# A nanobody against a mycobacterial DUF3060 protein, swap by swap

The starting design is a nanobody that lies across the strands and adjoining loops of its target, a DUF3060 domain-containing protein from Mycobacteriaceae. Every structure and outcome described here is a computational prediction, not a measurement.

Target sequence: MAGCGQHNNGTVPSSGTSSPTPSTSSTGAQFDIGNTINYVSTGTTTTLDCGDGKSLNVGGFNNTLTVRGTCGTVSIGGGDNKITVDKIDTNINVVGSHNAITYKDGEPKVENLGTGNTINKAG

Starting nanobody: QLQLVESGGGLVQAGGSLRLSCTASGSVILDGWFRQGPGKEREFVAVIIVIDGSTYYVDSVKGRFTISRDNAKNTLYLQMNSLKSEDTAVYYCAAERFTGSEVVYYWGKGTRVTVSS

The predicted pose of the binder on its target:
């Protein structure tokens, strides 16, 4: 199906009668432009997937994000976000405040331009 | 280039009210208010997500401040009620945009709010 489904393949059934799939409820907004995932919300918990090299922009406040896959560039604004990333290849930029970022793998260039942020490699 | 212009600040007695406004040129993803009190760092006050209208406030202003946005006029408001002396600060309108693979903040020049006790 060439259409864009927001849920994974356990999600939207055929167009006749839909069986819902389990999913994490979210009030946030994700919109992707080219090879960049953009996520802006307040007070949400969700999982994102960079796949093989997508970049990630995060805005908004008080979000808890689990990010799968390999991200190229990760850029974080807003505040009070808690973000765990599998792998960051190129760069991480944090311009917001009191964000906590942990990545498990990768050797990105780290730029912390905001206040009160923590950026750590797990281990 | 995004431009933000604040207005509505002033001198007010404790317990009073003020309404701040901010007009933006250009598209934004998130609008908000930050403030910087004397000798303090800039702190978050309130934000609204443009797409869905969801809001988030710092605990110290919950129940007293209300953020809202007129999307047709690109105008952000902060209604400040039950003002306290600790609310004295320069209030900044802020906008968050995504520019390619970066998050960028734009800031206004600020409007001064002084709450006399």
């Amino acid at each position: 199906m060439a259409g864009c489904g927001q849920h994974n393949n356990g999600t939207v059934p055929s167009s006749g009668t839909s069986s819902p799939t389990p999913s994490t409820s979210s009030t946030g907004a994700q919109f992707d432009i080219g090879n960049t995932i953009n996520y802006v919300s307040t007070g949400t918990t969700t999982t994102l997937d960079c796949g093989d090299g997508k970049s990630l922009n995060v805005g908004g406040f008080n979000n808890t994000l689990t990010v799968r896959g390999t991200c190229g560039t990760v850029s974080i604004g807003g505040g009070d976000n808690k973000i765990t990333v599998d792998k960051i290849d190129t760069n991480i930029n944090v311009v917001g405040s009191h964000n906590a970022i942990t990545y498990k793998d990768g050797e990105p260039k780290v730029e912390n331009l905001g206040t009160g942020n923590t950026i750590n490699k797990a281990g | 280039q995004l431009q933000l212009v604040e207005s509505g600040g002033g001198l007010v007695q404790a317990g009073g009210s003020l309404r701040l406004s901010c007009t933006a040129s250009g598209s934004v993803i998130l609008d908000g208010w930050f403030r910087q009190g004397p000798g303090k760092e800039r702190e978050f006050v309130a934000v609204i997500i443009v797409i869905d209208g969801s809001t988030y406030y710092v605990d110290s202003v919950k129940g007293r401040f209300t953020i809202s946005r007129d999307n047709a006029k690109n105008t952000l408001y902060l209604q400040m009620n039950s003002l306290k002396s600790e609310d004295t600060a320069v209030y900044y309108c802020a906008a968050e945009r995504f520019t390619g693979s970066e998050v960028v903040y734009y800031w206004g020049k600020g409007t001064r709010v002084t709450v006399s006790s």

Residues are numbered sequentially along each chain, not by an antibody scheme. The binder's third variable loop, CDR3, meets the target from Glu96 to Tyr105. Ile29 in CDR1 and Ile49 in CDR2 rest against target Val40, while the binder's Phe34, Phe44, Val47 and Tyr56 gather around target Phe61.

Each round makes its swaps in the parent, the best binder so far. A variant replaces the parent only if it ranks higher.

## CDR3 and CDR1 on the target's strands

Round 1. What happens on changing Thr55 to Glu and Phe98 to Ala?

Result: The pair is expected to hurt, and the starting design remains the parent. Phe98 spreads its ring over target Phe31, Asn38, Val40 and Asn57 through Gly59, whereas Thr55 only grazes target Thr42. The variant cannot be placed reliably. Alanine's methyl group probably leaves that broad patch uncovered, though the new charge at position 55 may contribute.

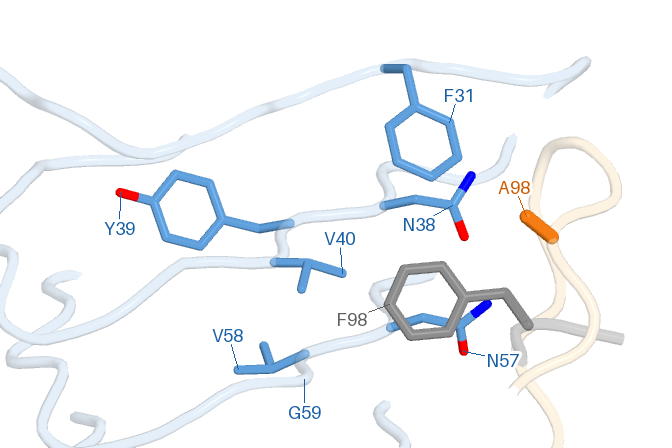
Phe98 to Ala, overlaid on the parent's pose, with the old side chain gray, the new one orange and target residues including Phe31, Val40 and Asn57 blue. In every panel, a dashed line is a polar contact in that particular model; some don't hold up in repeat predictions, and the text doesn't count them.

Round 2. How does the binder fare with Ile29 to Val and Glu102 to Arg?

Result: The calculation strongly favors this variant, which becomes the parent. The smaller Val29 still touches target Val40. Arg102 keeps the backbone hydrogen bond to target Asn57, and also lies against target Asn93 and forms a salt bridge with target Glu111. Trading a negative charge for a positive one near that glutamate is a plausible source of the gain, but neither swap is tested alone.

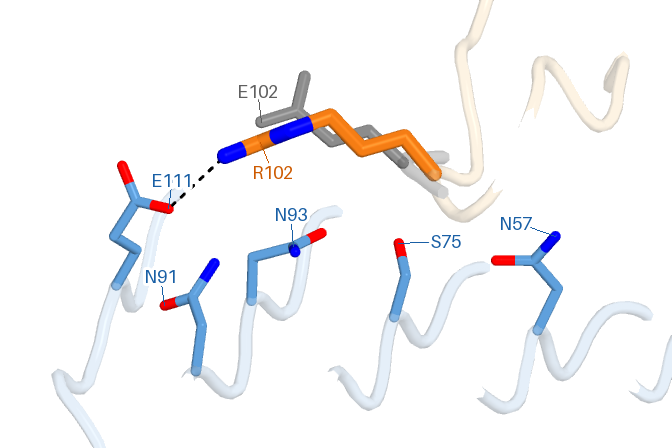
Glu102 to Arg, with target Asn57, Asn93 and Glu111.

## CDR2 and the aromatic contacts

Round 3. What does Ile51 to Ser do?

Result: It is predicted to be very damaging and is not kept. Ile51, in CDR2, merely brushes target Gly28, yet with serine the binder has no dependable placement. So faint a contact does not explain so large an effect.

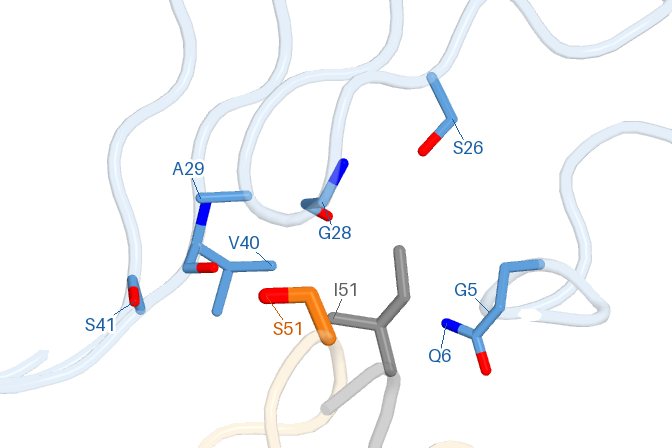
Ile51 to Ser, overlaid on the parent's pose, near target Ser26, Gly28 and Ala29.

Round 4. What about Ile51 to Asn together with Phe98 to Tyr?

Result: The predicted effect is strongly negative, so the parent stands. No convincing complex emerges. Tyrosine adds a hydroxyl to a ring already surrounded by target residues, here including Tyr39, and may lack room or a hydrogen-bond partner. Round 3, however, suggests that a polar residue at position 51 could cause the drop by itself.

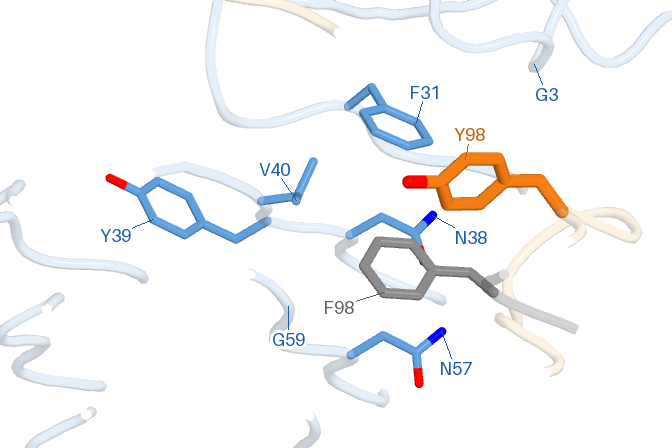
Phe98 to Tyr, overlaid on the parent's pose, among target Phe31, Asn38, Tyr39 and Val40.

Round 5. Does changing Ile49 to Leu matter?

Result: Yes, the swap is expected to hurt badly, and Ile49 stays. Isoleucine lies along target Val40, Ser41 and Thr42, but leucine misses Thr42. Elsewhere, binder Phe98 loses target Tyr39 and binder Ser101 loses target Thr73. The two side chains are the same size and branch at different carbons, so shape appears to matter here.

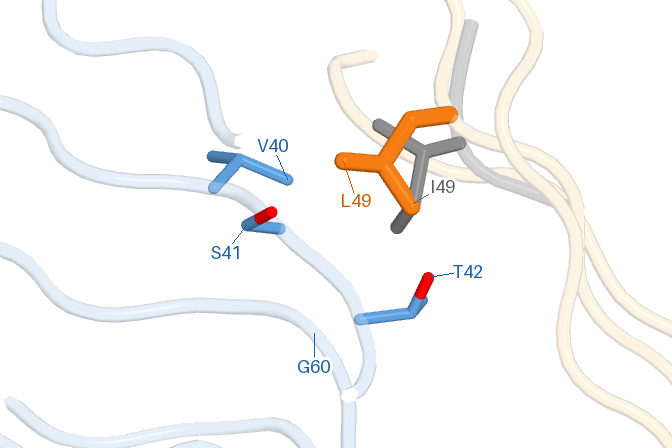
Ile49 to Leu, beside target Val40, Ser41 and Thr42.

Round 6. And if Ile49 to Leu comes with Ile51 to Gly?

Result: This combination is heavily disfavored by the calculation and is dropped. The parent's isoleucines reach target Val40 through Thr42 and, faintly, Gly28, while the variant finds no settled position. Glycine may loosen CDR2, although Leu49 alone already carries a large penalty.

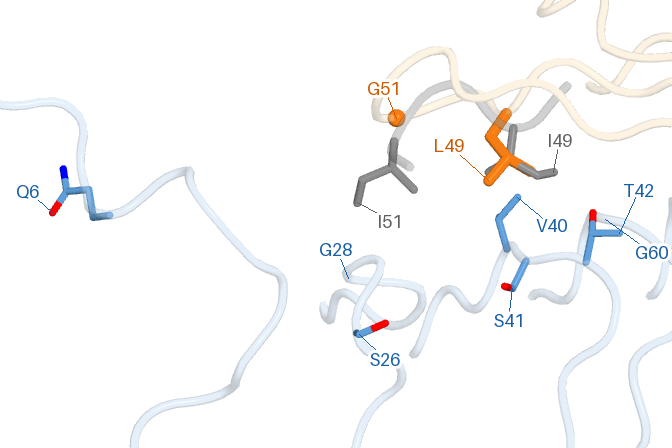
Ile49 to Leu and Ile51 to Gly, with target Gly28, Val40, Ser41 and Thr42.

Round 7. What follows from Tyr56 to Leu and Glu96 to Asn?

Result: Together they are predicted to be severely damaging, leaving the parent unchanged. Tyr56 leans on target Thr42, Phe61 and Asn62 and hydrogen-bonds to Asp80. Glu96 sits over target Gly59 and hydrogen-bonds to the backbone of Gly60 and Gly78. The shorter replacements may fail to reach these partners, but the variant's placement is too uncertain to tell.

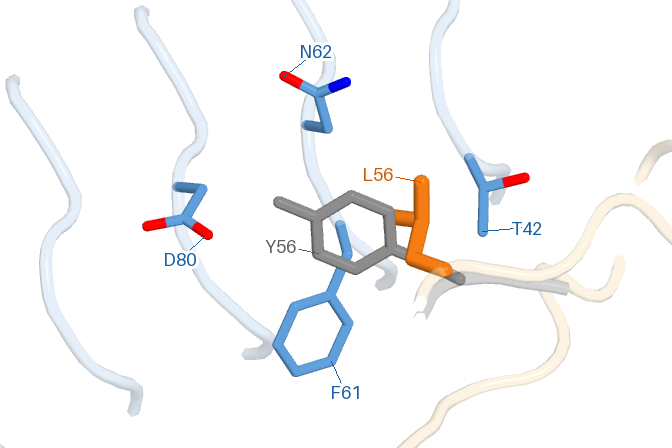
Tyr56 to Leu, overlaid on the parent's pose, with target Thr42, Phe61, Asn62 and Asp80.

Round 8. What is the effect of Phe98 to Leu alone?

Result: A large negative effect is predicted, and Phe98 is retained. Leucine is also hydrophobic, yet it yields no trustworthy complex. The patch running from target Phe31 across Val40 to Gly59 seems to need a broad, flat, nonpolar ring, a reading consistent with the alanine and tyrosine variants.

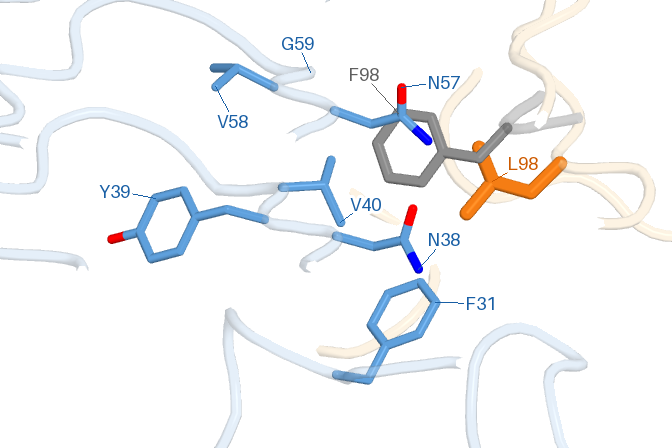
Phe98 to Leu, overlaid on the parent's pose, with target Phe31, Val40, Asn57 and Gly59.

Round 9. How does Asp31 to Leu combine with Ile51 to Ser?

Result: The pair is predicted to be advantageous, and both swaps pass into the new parent. Binder position 31, in CDR1, has no lasting target contact before or after, and Ser51 gives up the faint touch on target Gly28. Ser51 alone is strongly disfavored in the same parent, so Leu31 makes the difference in this setting. The contacts do not show why; an effect on loop shape is one possibility.

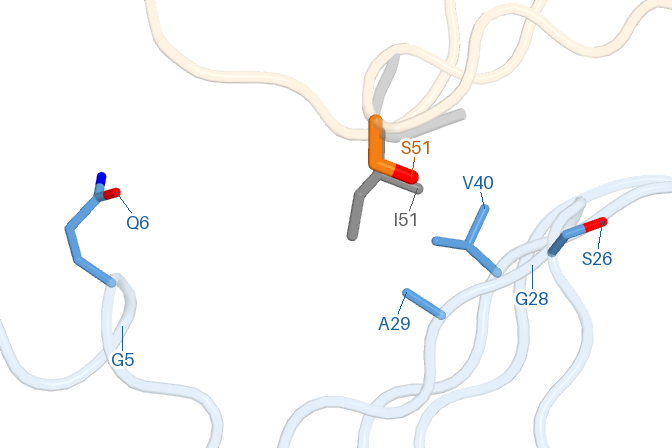
Ile51 to Ser, near target Ser26, Gly28 and Ala29.

## The hydrogen bonds along CDR3 and their neighbors

Round 10. What comes of Glu96 to Trp with Tyr105 to Val?

Result: These swaps are expected to hurt greatly, and neither is kept. Glu96 hydrogen-bonds to the target backbone at Gly60 and Gly78, and Tyr105 does so at Gly78. In place of these bonds, Trp96 presses against target Phe61 and Gly77, and Val105 against target Val95. Binder Leu30 shifts from target Phe61 to Val40 and Gly59, while binder Ser54 and Phe98 lose target Thr42 and Tyr39, respectively. Nonpolar contact seems a poor substitute for bonding to these glycine-rich loops.

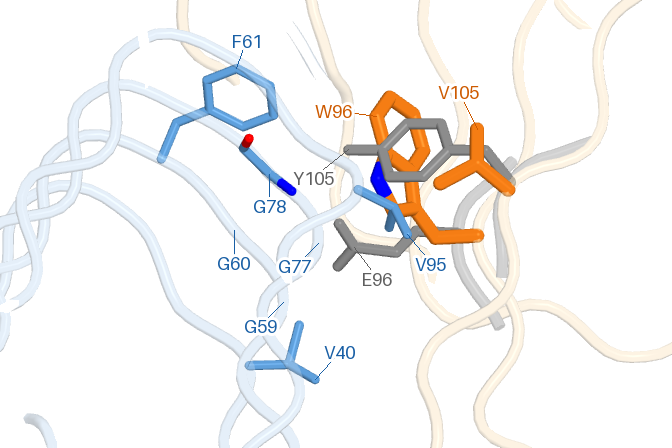
Glu96 to Trp and Tyr105 to Val, with target Gly60, Phe61, Gly77, Gly78 and Val95.

Round 11. Where do Asp52 to Gly and Arg102 to His lead?

Result: The calculation strongly disfavors them, and the parent holds. Asp52 has no persistent target contact, and in this parent Arg102 shows only its backbone bond to target Asn57. The variant has no reliable arrangement on the target, which those contacts hardly explain. Histidine lacks arginine's reach and steady charge, and glycine may make CDR2 more flexible; either could matter.

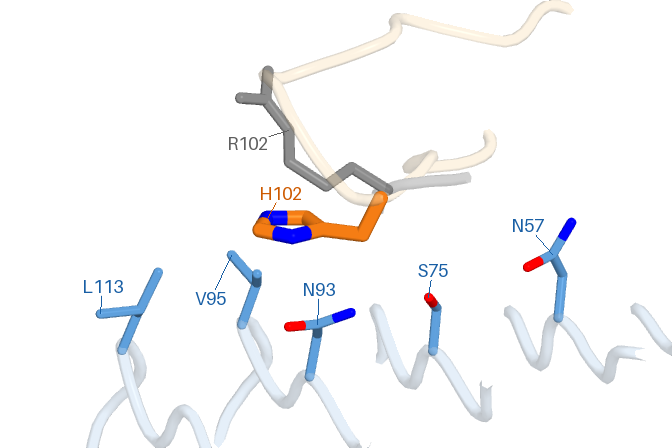
Arg102 to His, with target Asn57, Ser75 and Asn93.

Round 12. What changes with Val103 to Thr and Tyr105 to Val?

Result: The predicted effect is sharply negative, so both are set aside. Val103 nestles among target Asn57, Ser75, Ile76, Gly77 and Val95. Thr103 keeps the backbone bond to target Ser75 and adds another hydrogen bond there, but loses Asn57, Ile76 and Val95. Val105 again trades the bond to target Gly78 for contact with Val95. Binder Glu96 slides from target Gly59 to Gly77, and binder Arg102 touches and bonds to target Asn93. The added hydrogen bonds apparently do not repay the losses.

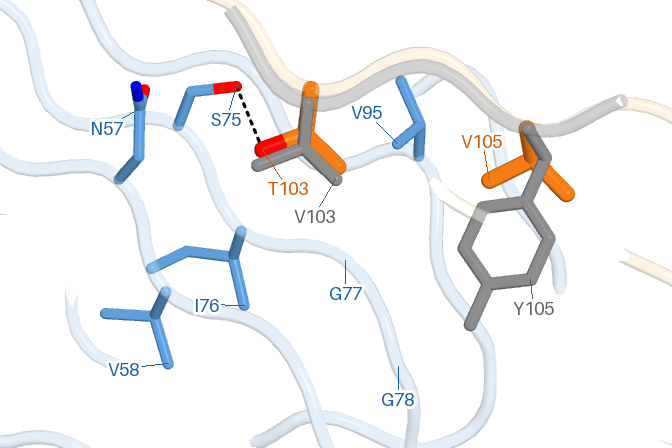
Val103 to Thr and Tyr105 to Val, with target Ser75, Gly77, Gly78 and Val95.

Round 13. How do Tyr56 to Phe and Ser101 to Gly compare with the parent?

Result: They are predicted to be highly damaging and go no further. Phe56 keeps the ring's contacts with target Thr42, Phe61 and Asn62. Ser101 rests on target Thr73, whereas Gly101 only skims that area, and neighboring binder Gly100 loses its backbone bond to target Asn57. Binder Ser54 and Phe98 also lose contacts, while binder Phe34 and Tyr105 gain some. A looser CDR3 may be responsible, though the missing tyrosine hydroxyl cannot be excluded.

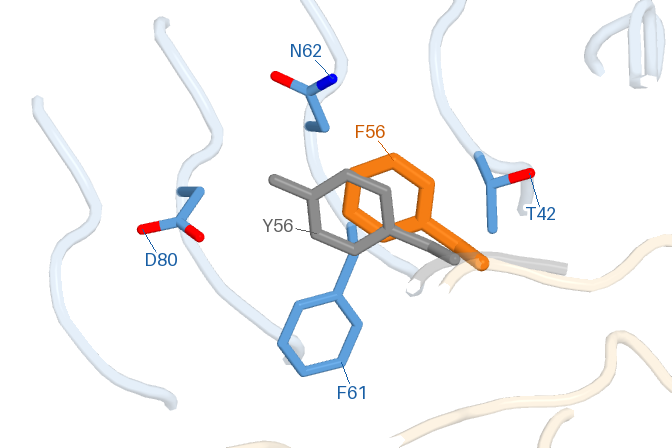
Tyr56 to Phe, with target Thr42, Phe61, Asn62 and Asp80.

Round 14. What if the swaps are Ser54 to Thr and Glu96 to Lys?

Result: The variant is strongly disfavored, and the parent continues. Ser54 hydrogen-bonds to target Thr42 and Glu96 to the backbone of target Gly60 and Gly78, but no credible complex forms after the swaps. Lysine's side chain cannot accept hydrogen bonds as glutamate's does, a likely cause, although Thr54 is not tested separately.

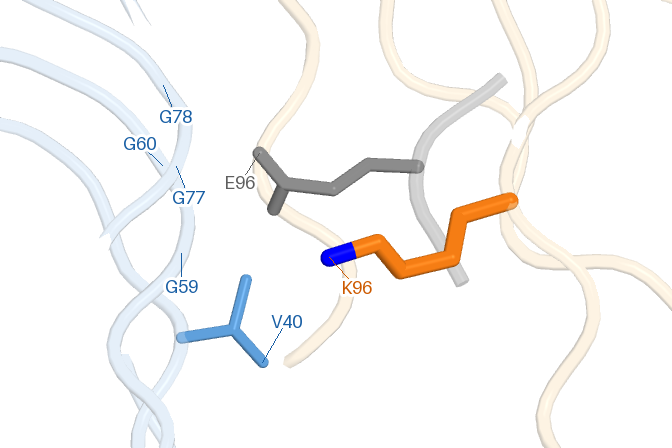
Glu96 to Lys, overlaid on the parent's pose, with target Gly59, Gly60, Gly77 and Gly78.

Round 15. What do Glu96 to Trp and Val103 to Ile do together?

Result: They are expected to hurt considerably and are not adopted. The binder's position becomes uncertain. Tryptophan removes the carboxylate that bonds to the target's glycine loops, and isoleucine may crowd valine's niche around target Ser75 through Gly77. Their separate shares are unknown.

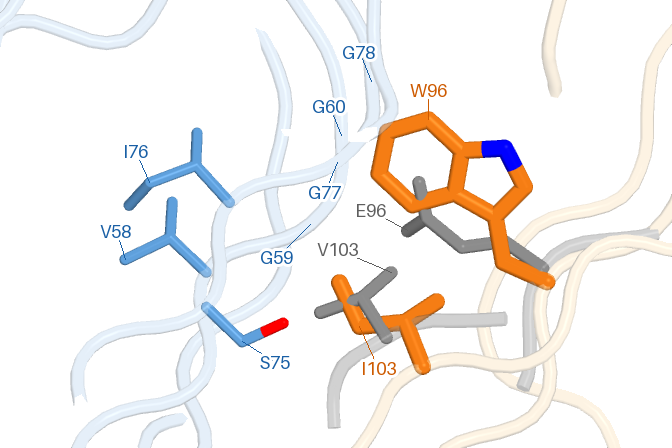
Val103 to Ile and Glu96 to Trp, overlaid on the parent's pose, with target Gly60, Ser75, Ile76 and Gly78.

## CDR1 and the flanks of the interface

Round 16. What is the outcome of Val28 to Ala?

Result: This swap is expected to help, and the variant becomes the parent. Neither side chain at this CDR1 position stays in touch with the target. Binder Arg102 regains contact with target Asn93, but nothing links that directly to position 28, so the benefit is presumably indirect.

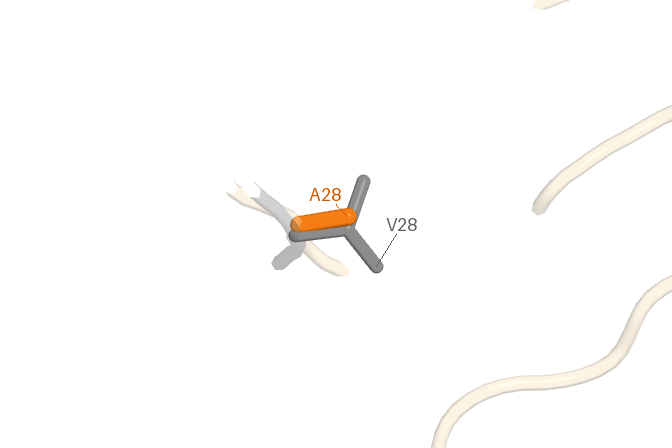
Val28 to Ala, with no target residue close enough to be drawn.

Round 17. How does Ile49 to Leu fare alongside Tyr105 to Leu?

Result: The predicted effect is negative, and the parent is kept. Leu49 again misses target Thr42. Leu105 touches target Val95 instead of bonding to the backbone of Gly78, and binder Arg102 loses target Asn93. Both swaps give up an interaction, so either may contribute.

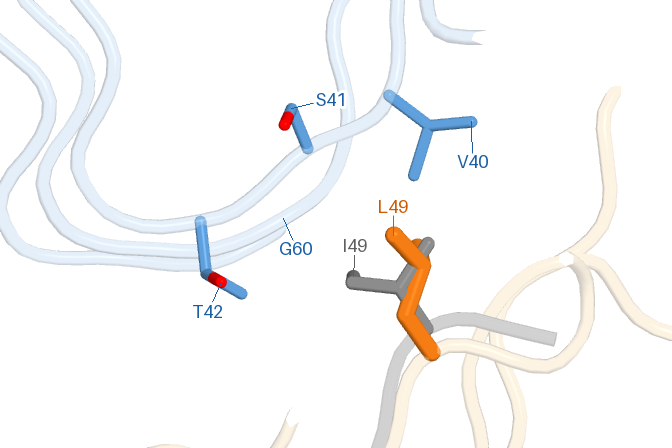
Ile49 to Leu, with target Val40, Ser41, Thr42 and Gly60.

## The whole interface

The best design is the one from round 16, carrying Val28 to Ala, Ile29 to Val, Asp31 to Leu, Ile51 to Ser and Glu102 to Arg. The calculation favors it over the start by a wide margin and models its interface with confidence.

Final nanobody: QLQLVESGGGLVQAGGSLRLSCTASGSAVLLGWFRQGPGKEREFVAVIIVSDGSTYYVDSVKGRFTISRDNAKNTLYLQMNSLKSEDTAVYYCAAERFTGSRVVYYWGKGTRVTVSS

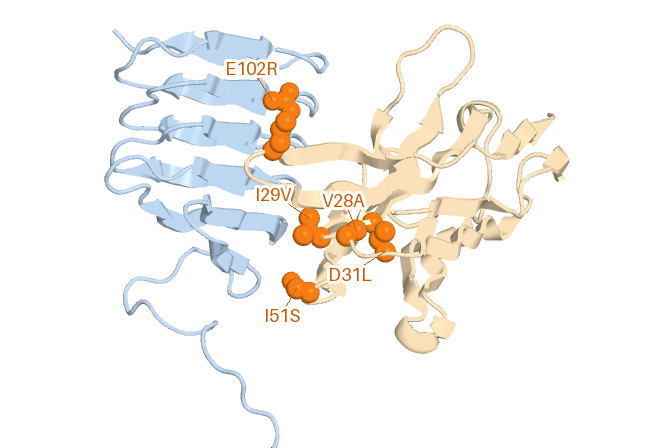
The final complex, with the target pale blue, the binder pale orange and the side chains that differ from the start as orange spheres.

What does this target want from a binder? The predictions favor a CDR3 that pairs close nonpolar fit with hydrogen bonds to the target's backbone. That means a phenylalanine ring at 98 over the patch around target Val40, and a compact valine at 103 beside target Ser75 through Gly77. It also means glutamate at 96, bonding to target Gly60 and Gly78, and tyrosine at 105, bonding to Gly78. A long, positive arginine is favored at 102 near target Asn93 and Glu111, although its salt bridge is not present in every model. Apart from Phe98, these preferences rest on paired swaps.

Outside CDR3, the predictions favor isoleucine at 49, reaching target Thr42, and a small hydrophobic residue at 29 against target Val40. The binder's Leu30, Phe44, Val47 and Tyr56 enclose target Phe61, with Tyr56 also bonding to target Asp80.

The calculations argue against shrinking Phe98, moving the branch of Ile49, or exchanging bonds to the target's backbone for nonpolar contact. Every variant with a new glycine in CDR2 or CDR3 is also disfavored, though each carries another swap. Binder positions 28, 31 and 51 affect predicted binding with little or no target contact, so swaps there are best judged in the context of the surrounding loops.